The target is a TfoX/Sxy family protein from Rhodobacterales, or possibly one domain of it.

Target sequence: MFGGLAIYADGNIFALLMGSGNLMLKAKGDLAQALQDEGCTQFTYNTKSKIPTAMPYWTLPDAAMDDHELACGWARGSLRQNS

The binder is a 126-residue nanobody, numbered sequentially along its chain rather than by an antibody scheme.

Starting design: QVQLVESGGGPVEAGGSLRLSCAASGRTESIKAMAWFRQAPGKEREFLSVLILRYGIASIADSVKGRFTMSRDPAKITVYLQMNGLKPEDTAVYYCAAWTGDGDGNALNADVYADWGQGTQVTVSS

Predicted structure:
């Protein structure tokens, strides 16, 4: 189990806020590919003896830390995909 | 080591507006998210909104979507709840809460938040 605060909209989780303050967006398909193309990192979870399990959560691009509108744009993408 | 102080409550007529504020003090650099809840007499605390401080991204509960908006002061750790189109059903004590990274779980659940203000009363007359 990974730690953090699950953020919901319309009854669906769309983001995970980590204890560090980093936000991970739930994304699949085209949105996940777009995040990967921006150099974002997919969250993985490890057990001690198992191959890492990829979770459908991605970091935001670095530019989103200083650009509120950009950050909200990515968040809206996740909300549309998961609603 | 975080103190939260809500303000801006009071009586208001139906259809009116209020803006609540929550000012944080103490070790405010540890705060990662801030939330608004309310509690009407005889009811459980109800989630209203959460704002992620680093990004300014907010989520708002469906029950108040379109009427309530959460925002933050860019210069300090203060969040606001703008409440428009108020109804008698909005009468409640409104609470501010902070998440500092230690609670795991659902942001809708009051139990994940360790730091709370004392609340501010909003009373909407018909």
């Amino acid at each position: 189990m990974f730690g953090g605060l699950a953020i919901y909209a319309d009854g669906n989780i769309f983001a995970l806020l980590m204890g560090s303050g980093n936000l991970m967006l739930k994304a699949k398909g085209d949105l996940a590919q777009a995040l990967q193309d921006e150099g974002c990192t997919q969250f993985t979870y490890n057990t001690k003896s198992k191959i890492p399990t990829a979770m459908p959560y991605w970091t935001l691009p670095d530019a989103a830390m200083d650009d509120h509108e950009l950050a909200c744009g990515w968040a809206r993408g996740s909300l549309r995909q998961n609603s | 080591q975080v103190q939260l102080v809500e303000s801006g409550g009071g009586p208001v007529e139906a259809g009116g507006s209020l803006r609540l504020s929550c000012a944080a003090s103490g070790r405010t650099e540890s705060i990662k998210a801030m939330a608004w809840f309310r509690q009407a007499p005889g009811k459980e605390r109800e989630f209203l909104s959460v704002l992620i401080l680093r990004y300014g991204i907010a989520s708002i509960a469906d029950s108040v979507k379109g009427r309530f908006t959460m925002s933050r002061d860019p210069a300090k750790i203060t969040v606001y709840l703008q409440m428009n189109g108020l109804k008698p059903e909005d009468t409640a004590v409104y609470y501010c809460a902070a998440w500092t990274g230690d609670g795991d779980g659902n942001a809708l659940n009051a139990d994940v938040y360790a730091d709370w203000g004392q609340g501010t009363q909003v009373t909407v007359s018909s």

The target's site spans strands bearing Leu5, Ile7, Tyr8, Leu17 and Leu23, neighboring loops, and a helical patch that includes Met65, His68 and Ala71. The nanobody meets it mainly through its binding loops, CDR1, CDR2 and CDR3. All structures and binding effects here are inferred by computation, not observed in experiments. Each step mutates the best design so far and is compared with it.

## Step 1: W99I+N106L

When introduced into this binder, W99I+N106L is predicted to impair binding. In CDR3, Trp99 covers the target's Gly4, Leu5, Leu17, Met18 and Gly19, while isoleucine reaches only Leu5. Leu106 meets the target's Tyr8 as asparagine did. The lost ring is the likelier cause, though the mutations come together. The starting design stays.

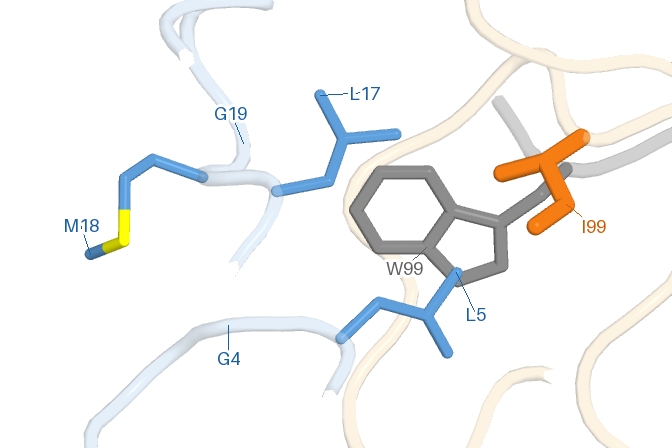
W99I near target Gly4, Leu5 and Leu17 to Gly19, with the old side chain gray, the new one orange and target residues blue. Only one of the repeated predictions is pictured each time, with dashes for its possible hydrogen bonds; the text goes by what most predictions agree on, which may be fewer bonds.

## Step 2: A33Y+G105M

Should A33Y+G105M be made, predicted recognition of the target will deteriorate sharply. Originally, Ala33 in CDR1 grazes the target's Leu5 and Leu17, and Gly105 in CDR3 forms backbone hydrogen bonds with its Gly4 and Ala6. Either larger residue might crowd the interface, but the variant has no reliable placement to inspect, and it is dropped.

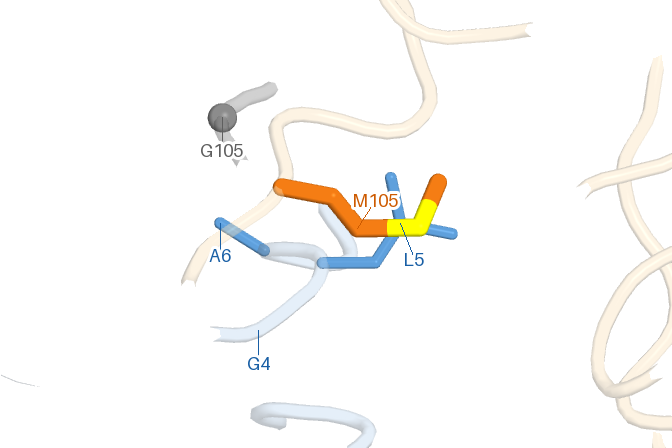
G105M, laid onto the earlier design's pose, beside target Gly4, Leu5 and Ala6.

## Step 3: A33I+G56Y

Should the binder carry A33I+G56Y, its predicted affinity will hold roughly steady. Ile33 now rests against the target's Leu17, and Tyr56 in CDR2 against its His68, where both contacts were marginal. The binder's Val50 and Arg54 lose contacts, perhaps offsetting these gains. Neither mutation is kept.

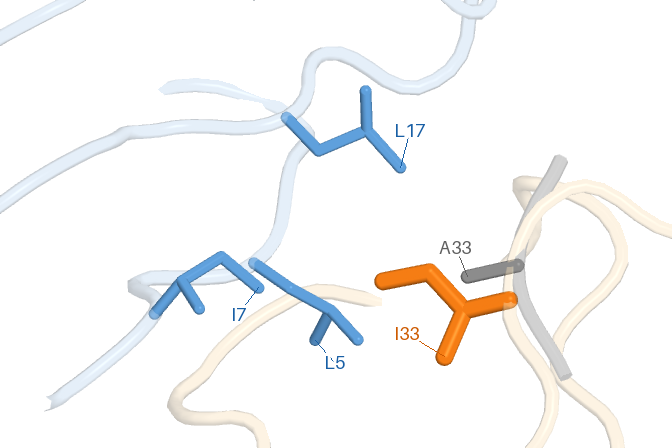
A33I with target Leu5, Ile7 and Leu17.

## Step 4: Y55W+G105L

The combination Y55W+G105L is predicted to weaken binding. In CDR2, Tyr55 lies among the target's Leu23, Leu60, Ala64, Met65 and Ala71. Tryptophan keeps most of that company but loses the backbone hydrogen bond to His68, and neighboring Arg54 leaves the target's Ser20 to Asn22. Leu105 preserves glycine's backbone bonds. The larger ring may displace CDR2, and the pair is discarded.

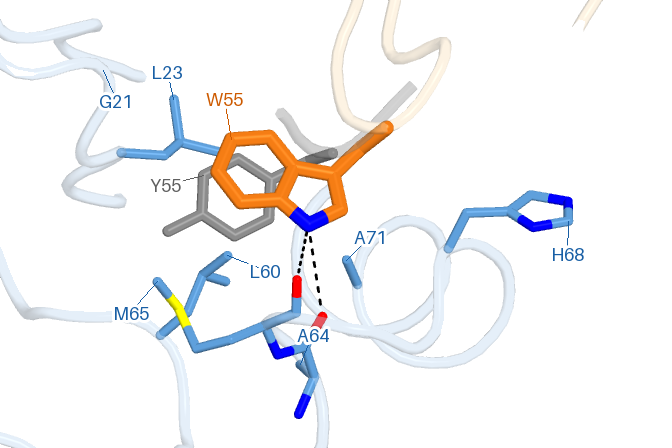
Y55W among target Leu23, Leu60, Ala64, Met65, His68 and Ala71.

## Step 5: R54E+Y55R

With R54E+Y55R, recognition is expected to deteriorate. Arg54 hydrogen-bonds to the target's Ser20 backbone and Asn22, whereas glutamate only skims His68. Arg55 reaches the target's Leu23 and Met65 but gives up Leu60, Ala64 and Ala71. Both CDR2 positions lose contacts, so either could be responsible. The starting design remains.

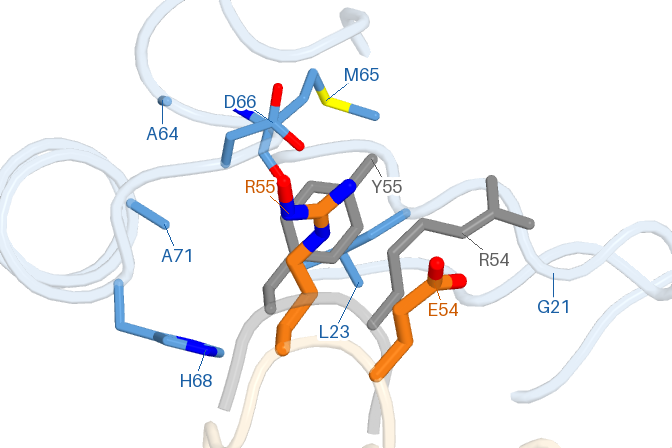
R54E+Y55R near target Gly21, Leu23, Met65, Asp66 and His68.

## Step 6: I57V+N106V

If the binder carries I57V+N106V, its computed affinity stays about level. In CDR2, Val57 retains isoleucine's contacts with the target's Ala71, Cys72 and Ala75, adding Phe14 and Leu23. Val106 still meets the target's Tyr8. A smaller hydrophobic residue seems adequate against the helix, but the pair is not adopted.

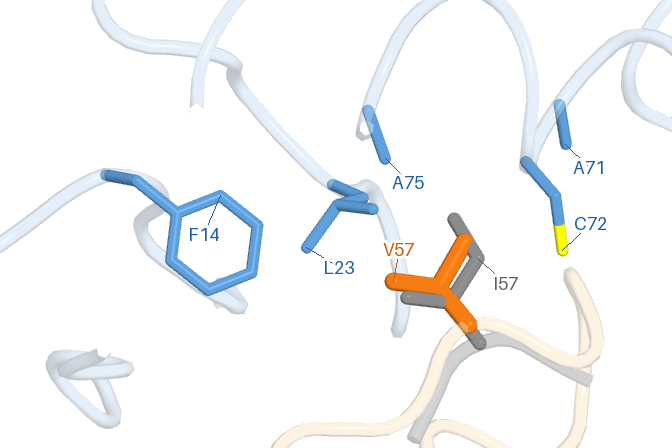
I57V with target Phe14, Leu23, Ala71, Cys72 and Ala75.

## Step 7: W99M

Introduced alone, W99M is predicted to impair binding severely. Without tryptophan spanning the target's Gly4, Leu5 and Leu17 to Gly19, the binder finds no dependable position. Methionine is hydrophobic, but like isoleucine it lacks a broad, rigid face, which this patch appears to need. Trp99 stays.

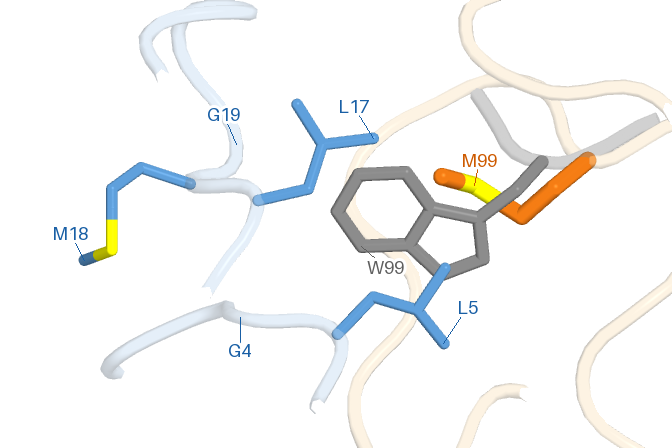
W99M beside target Gly4, Leu5, Leu17, Met18 and Gly19.

## Step 8: G105D

Should G105D be made, modelled recognition will continue essentially unaltered. Aspartate makes the same backbone hydrogen bonds to the target's Gly4 and Ala6. These use main-chain atoms, so glycine is evidently not the only residue able to supply them. With nothing gained, Gly105 is retained.

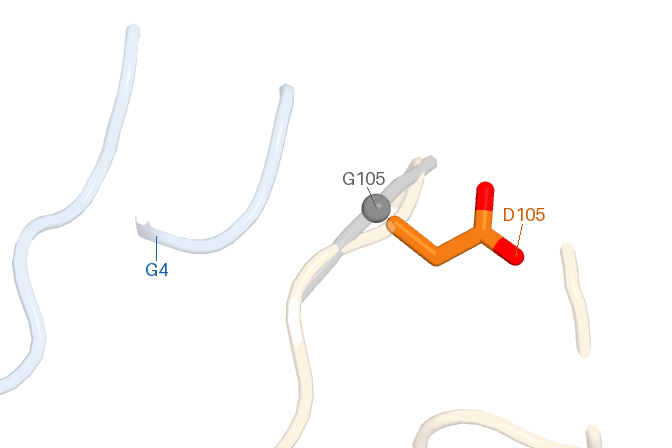
G105D next to target Gly4.

## Step 9: I52T+L108I

With I52T+L108I, predicted affinity holds about steady. In CDR2, the smaller Thr52 keeps the target's Leu17 but loses Leu23. In CDR3, Ile108 no longer maintains leucine's contact with the target's Tyr8. These losses appear tolerable, but the pair is not carried forward.

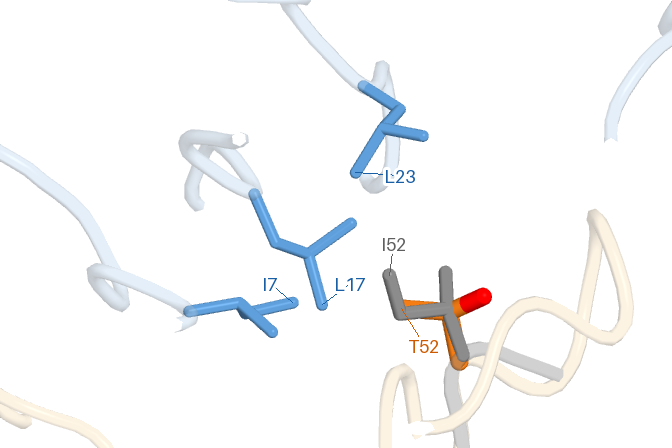
I52T with target Ile7, Leu17 and Leu23.

## Step 10: N106Q

In this binder, N106Q has little predicted effect on binding. The longer amide lies against the target's Tyr8 as asparagine does, although the binder's Leu108 loses that ring and Arg54 slips from the target's Ser20 and Gly21. Position 106 seems accommodating, and asparagine stays.

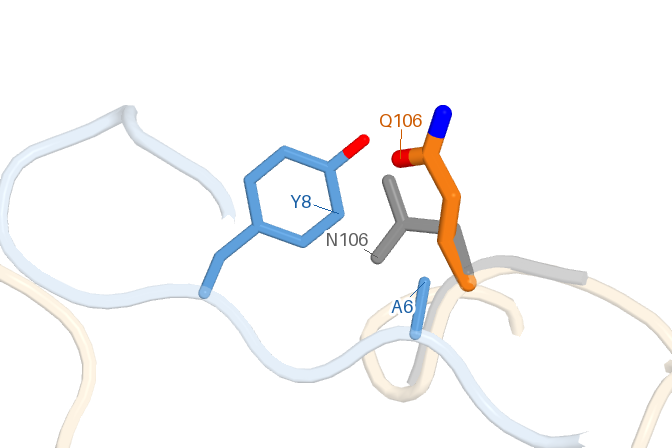
N106Q near target Ala6 and Tyr8.

## Step 11: K32A+D104E

Should K32A+D104E be made, recognition is expected to change little. Lys32 in CDR1 touches the target's Ser20 and Gly21, while alanine only brushes Leu17 and Gly21. In CDR3, Glu104 stays against the target's Gly3 but loses aspartate's hydrogen bond to the Gly4 backbone. Neither original side chain looks essential, though both remain for now.

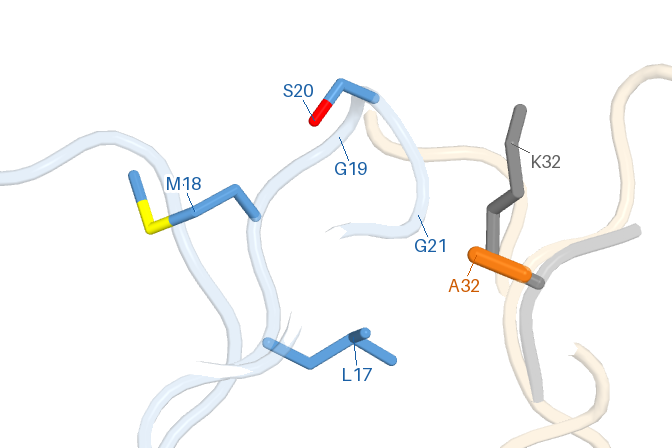
K32A beside the target's Leu17 to Gly21 stretch.

## Step 12: G56A+I57T

Should the binder carry G56A+I57T, its predicted affinity will fall. Ala56, like glycine, has little contact with the target. Thr57 only grazes the target's Cys72 and Ala75, where isoleucine sat firmly and also reached Ala71. Since similarly sized valine was tolerated, threonine's polar hydroxyl is a plausible cause, though untested alone. The pair is dropped.

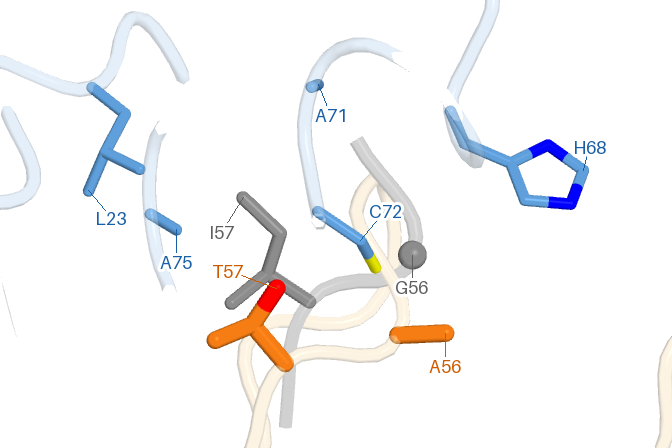
G56A+I57T with target Leu23, His68, Ala71, Cys72 and Ala75.

## Step 13: G56S+D104P

When introduced together, G56S+D104P is predicted to improve binding. Ser56 settles against the target's His68, which glycine hardly reached. Pro104 keeps contact with the target's Gly3 but loses the hydrogen bond to Gly4. Proline may stiffen CDR3 beside the segment that pairs with the target's strand, though the credit cannot be divided. This becomes the best design so far.

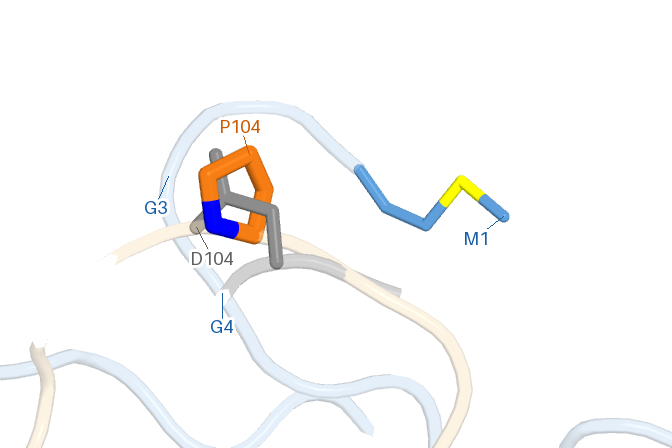
D104P near target Met1, Gly3 and Gly4.

## Step 14: G105N+V112R

With G105N+V112R, predicted recognition deteriorates badly, and no trustworthy complex emerges. Before the change, Gly105 pairs with the target's backbone, and Val112, also in CDR3, contacts its Leu5. Aspartate was tolerated at 105, so suspicion leans toward placing charged arginine by a hydrophobic residue, although asparagine is not cleared. Both are discarded.

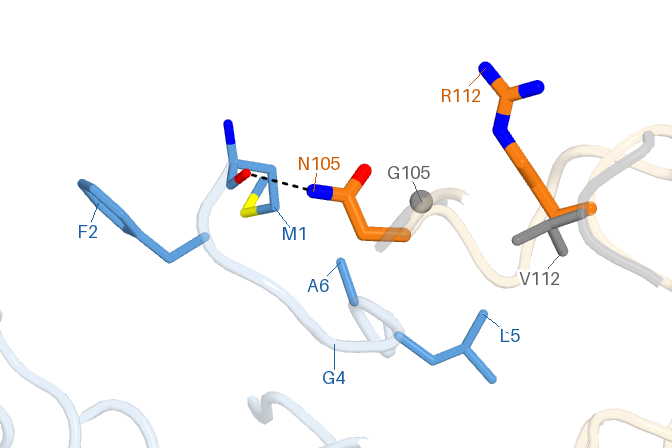
G105N+V112R with target Met1, Phe2, Gly4, Leu5 and Ala6.

## Step 15: K32M+G105F

If the binder carries K32M+G105F, its predicted affinity falls steeply. Lys32 had met the target's Ser20 and Gly21, and Gly105 its Gly4 and Ala6, but the variant cannot be placed with confidence. A phenyl ring might obstruct the backbone pairing, yet methionine's part is unknown. Neither is kept.

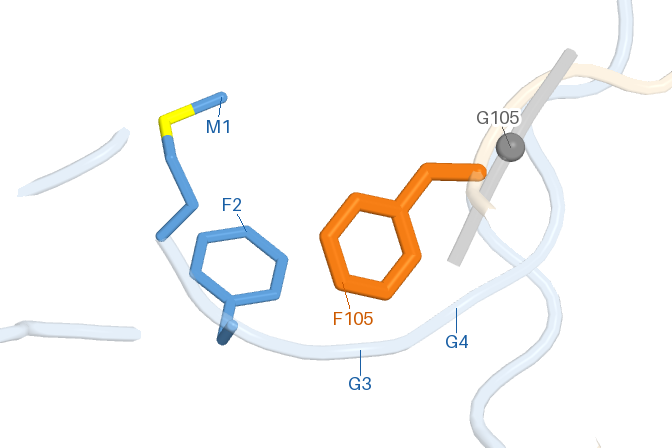
G105F beside target Met1, Phe2, Gly3 and Gly4.

## Step 16: Y55Q

On its own, Y55Q is predicted to improve binding. Glutamine keeps tyrosine's contacts with the target's Leu23, Leu60 and Ala71 and its backbone bond to His68, and adds a hydrogen bond to the Met65 backbone. Meanwhile, the binder's Arg54 trades the target's Asn22 for a salt bridge with Asp66. Tryptophan and arginine also bonded to Met65, so glutamine's advantage may lie in preserving His68 while letting Arg54 shift. Y55Q joins the best design so far.

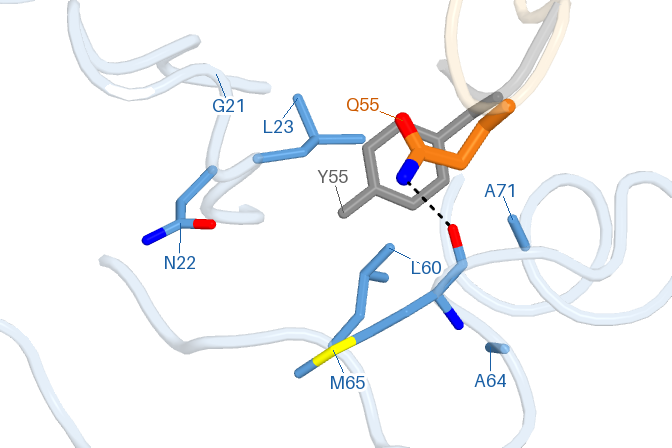
Y55Q among target Leu23, Leu60, Ala64, Met65 and Ala71.

## Step 17: K32H+L108F

Should K32H+L108F be made, predicted recognition will improve. Lys32 by now touches only the target's Gly21, while histidine also reaches Leu17 and Ser20 and hydrogen-bonds to the Gly19 backbone. Phe108 replaces leucine against the target's Tyr8, to which the binder's Asn106 gains a hydrogen bond. A polar ring may suit the loop, and an aromatic partner the tyrosine. Both are carried forward, their separate shares unknown.

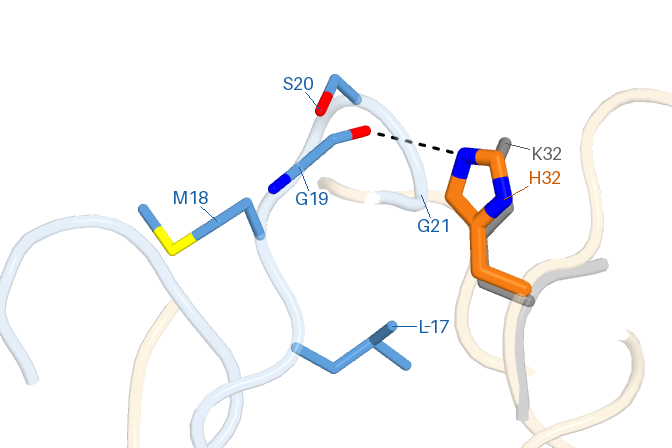
K32H with target Leu17, Met18, Gly19, Ser20 and Gly21.

## Step 18: I52W+F108M

Should the binder carry I52W+F108M, its predicted affinity will drop sharply. Trp52 extends beyond the target's Leu17 and Leu23 to Leu60, Met65 and the Gly21 backbone, but the binder's Gln55 loses Leu23 and Leu60. Met108 still touches the target's Tyr8, without an aromatic ring. Tryptophan may be taking glutamine's space, so more contact need not mean a better fit. The pair is dropped.

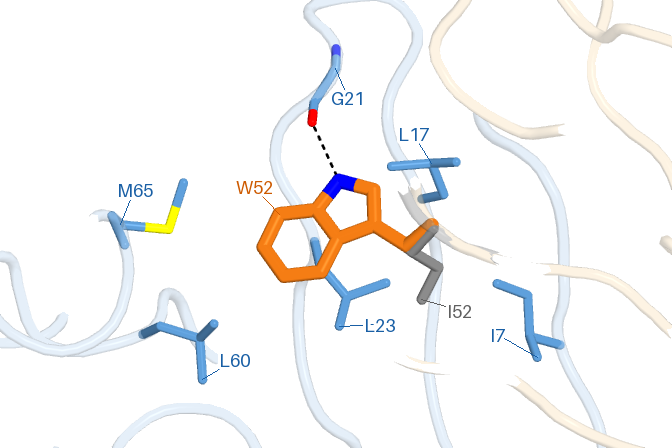
I52W among target Ile7, Leu17, Gly21, Leu23, Leu60 and Met65.

## Step 19: R54H

When introduced into this binder, R54H is predicted to impair binding greatly. Arginine's salt bridge with the target's Asp66 disappears. Histidine hydrogen-bonds to the target's Met65 backbone and His68 instead, while the binder's Gln55 loses its own bond to Met65. A shorter, mostly neutral side chain probably cannot replace arginine's reach and charge. Arg54 stays.

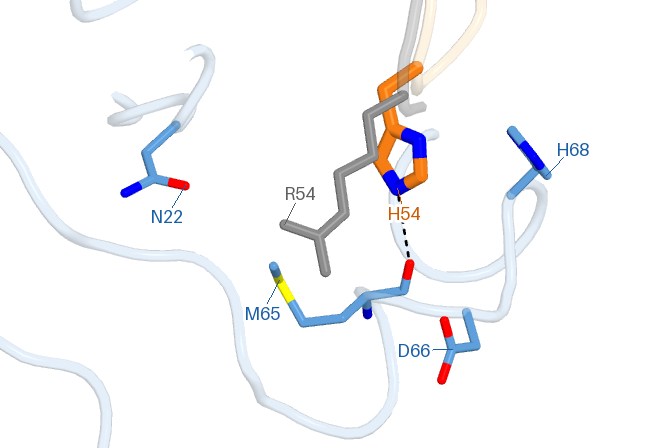
R54H with target Asn22, Met65, Asp66 and His68.

## What this target wants

The best design overall comes from step 17 and carries K32H+Y55Q+G56S+D104P+L108F. It is predicted to bind far better than the starting design, with a confidently modelled interface.

Final design: QVQLVESGGGPVEAGGSLRLSCAASGRTESIHAMAWFRQAPGKEREFLSVLILRQSIASIADSVKGRFTMSRDPAKITVYLQMNGLKPEDTAVYYCAAWTGDGPGNAFNADVYADWGQGTQVTVSS

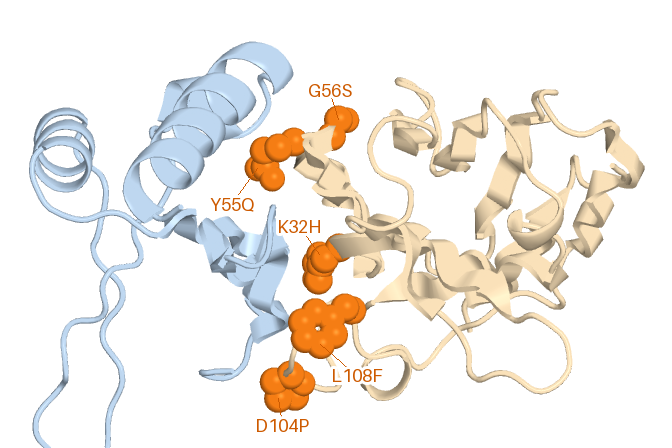
The final complex, with the target pale blue, the binder pale orange and side chains that differ from the start as orange spheres.

Along the target's strands, the predictions favor a broad tryptophan at binder position 99 and backbone pairing through Gly105 and Ala107. Hydrophobic Val112 meets the target's Leu5, and a moderately sized residue at 52 meets its Leu17. The framework's Lys65 keeps a salt bridge with the target's Asp10 in both the starting and final designs.

Toward the helical patch, they favor arginine at 54 for the target's Asp66, glutamine at 55 for its Met65 backbone, and a compact hydrophobic residue at 57. Ser56 with Pro104, and His32 with Phe108, are favored as pairs. Position 106 tolerates some variety.

The predictions argue most directly against replacing Trp99 or the salt-bridging Arg54. From paired mutations, they also caution against tryptophan at 52 or 55, bulky hydrophobic residues at 105, a polar residue at 57 and a charge at 112.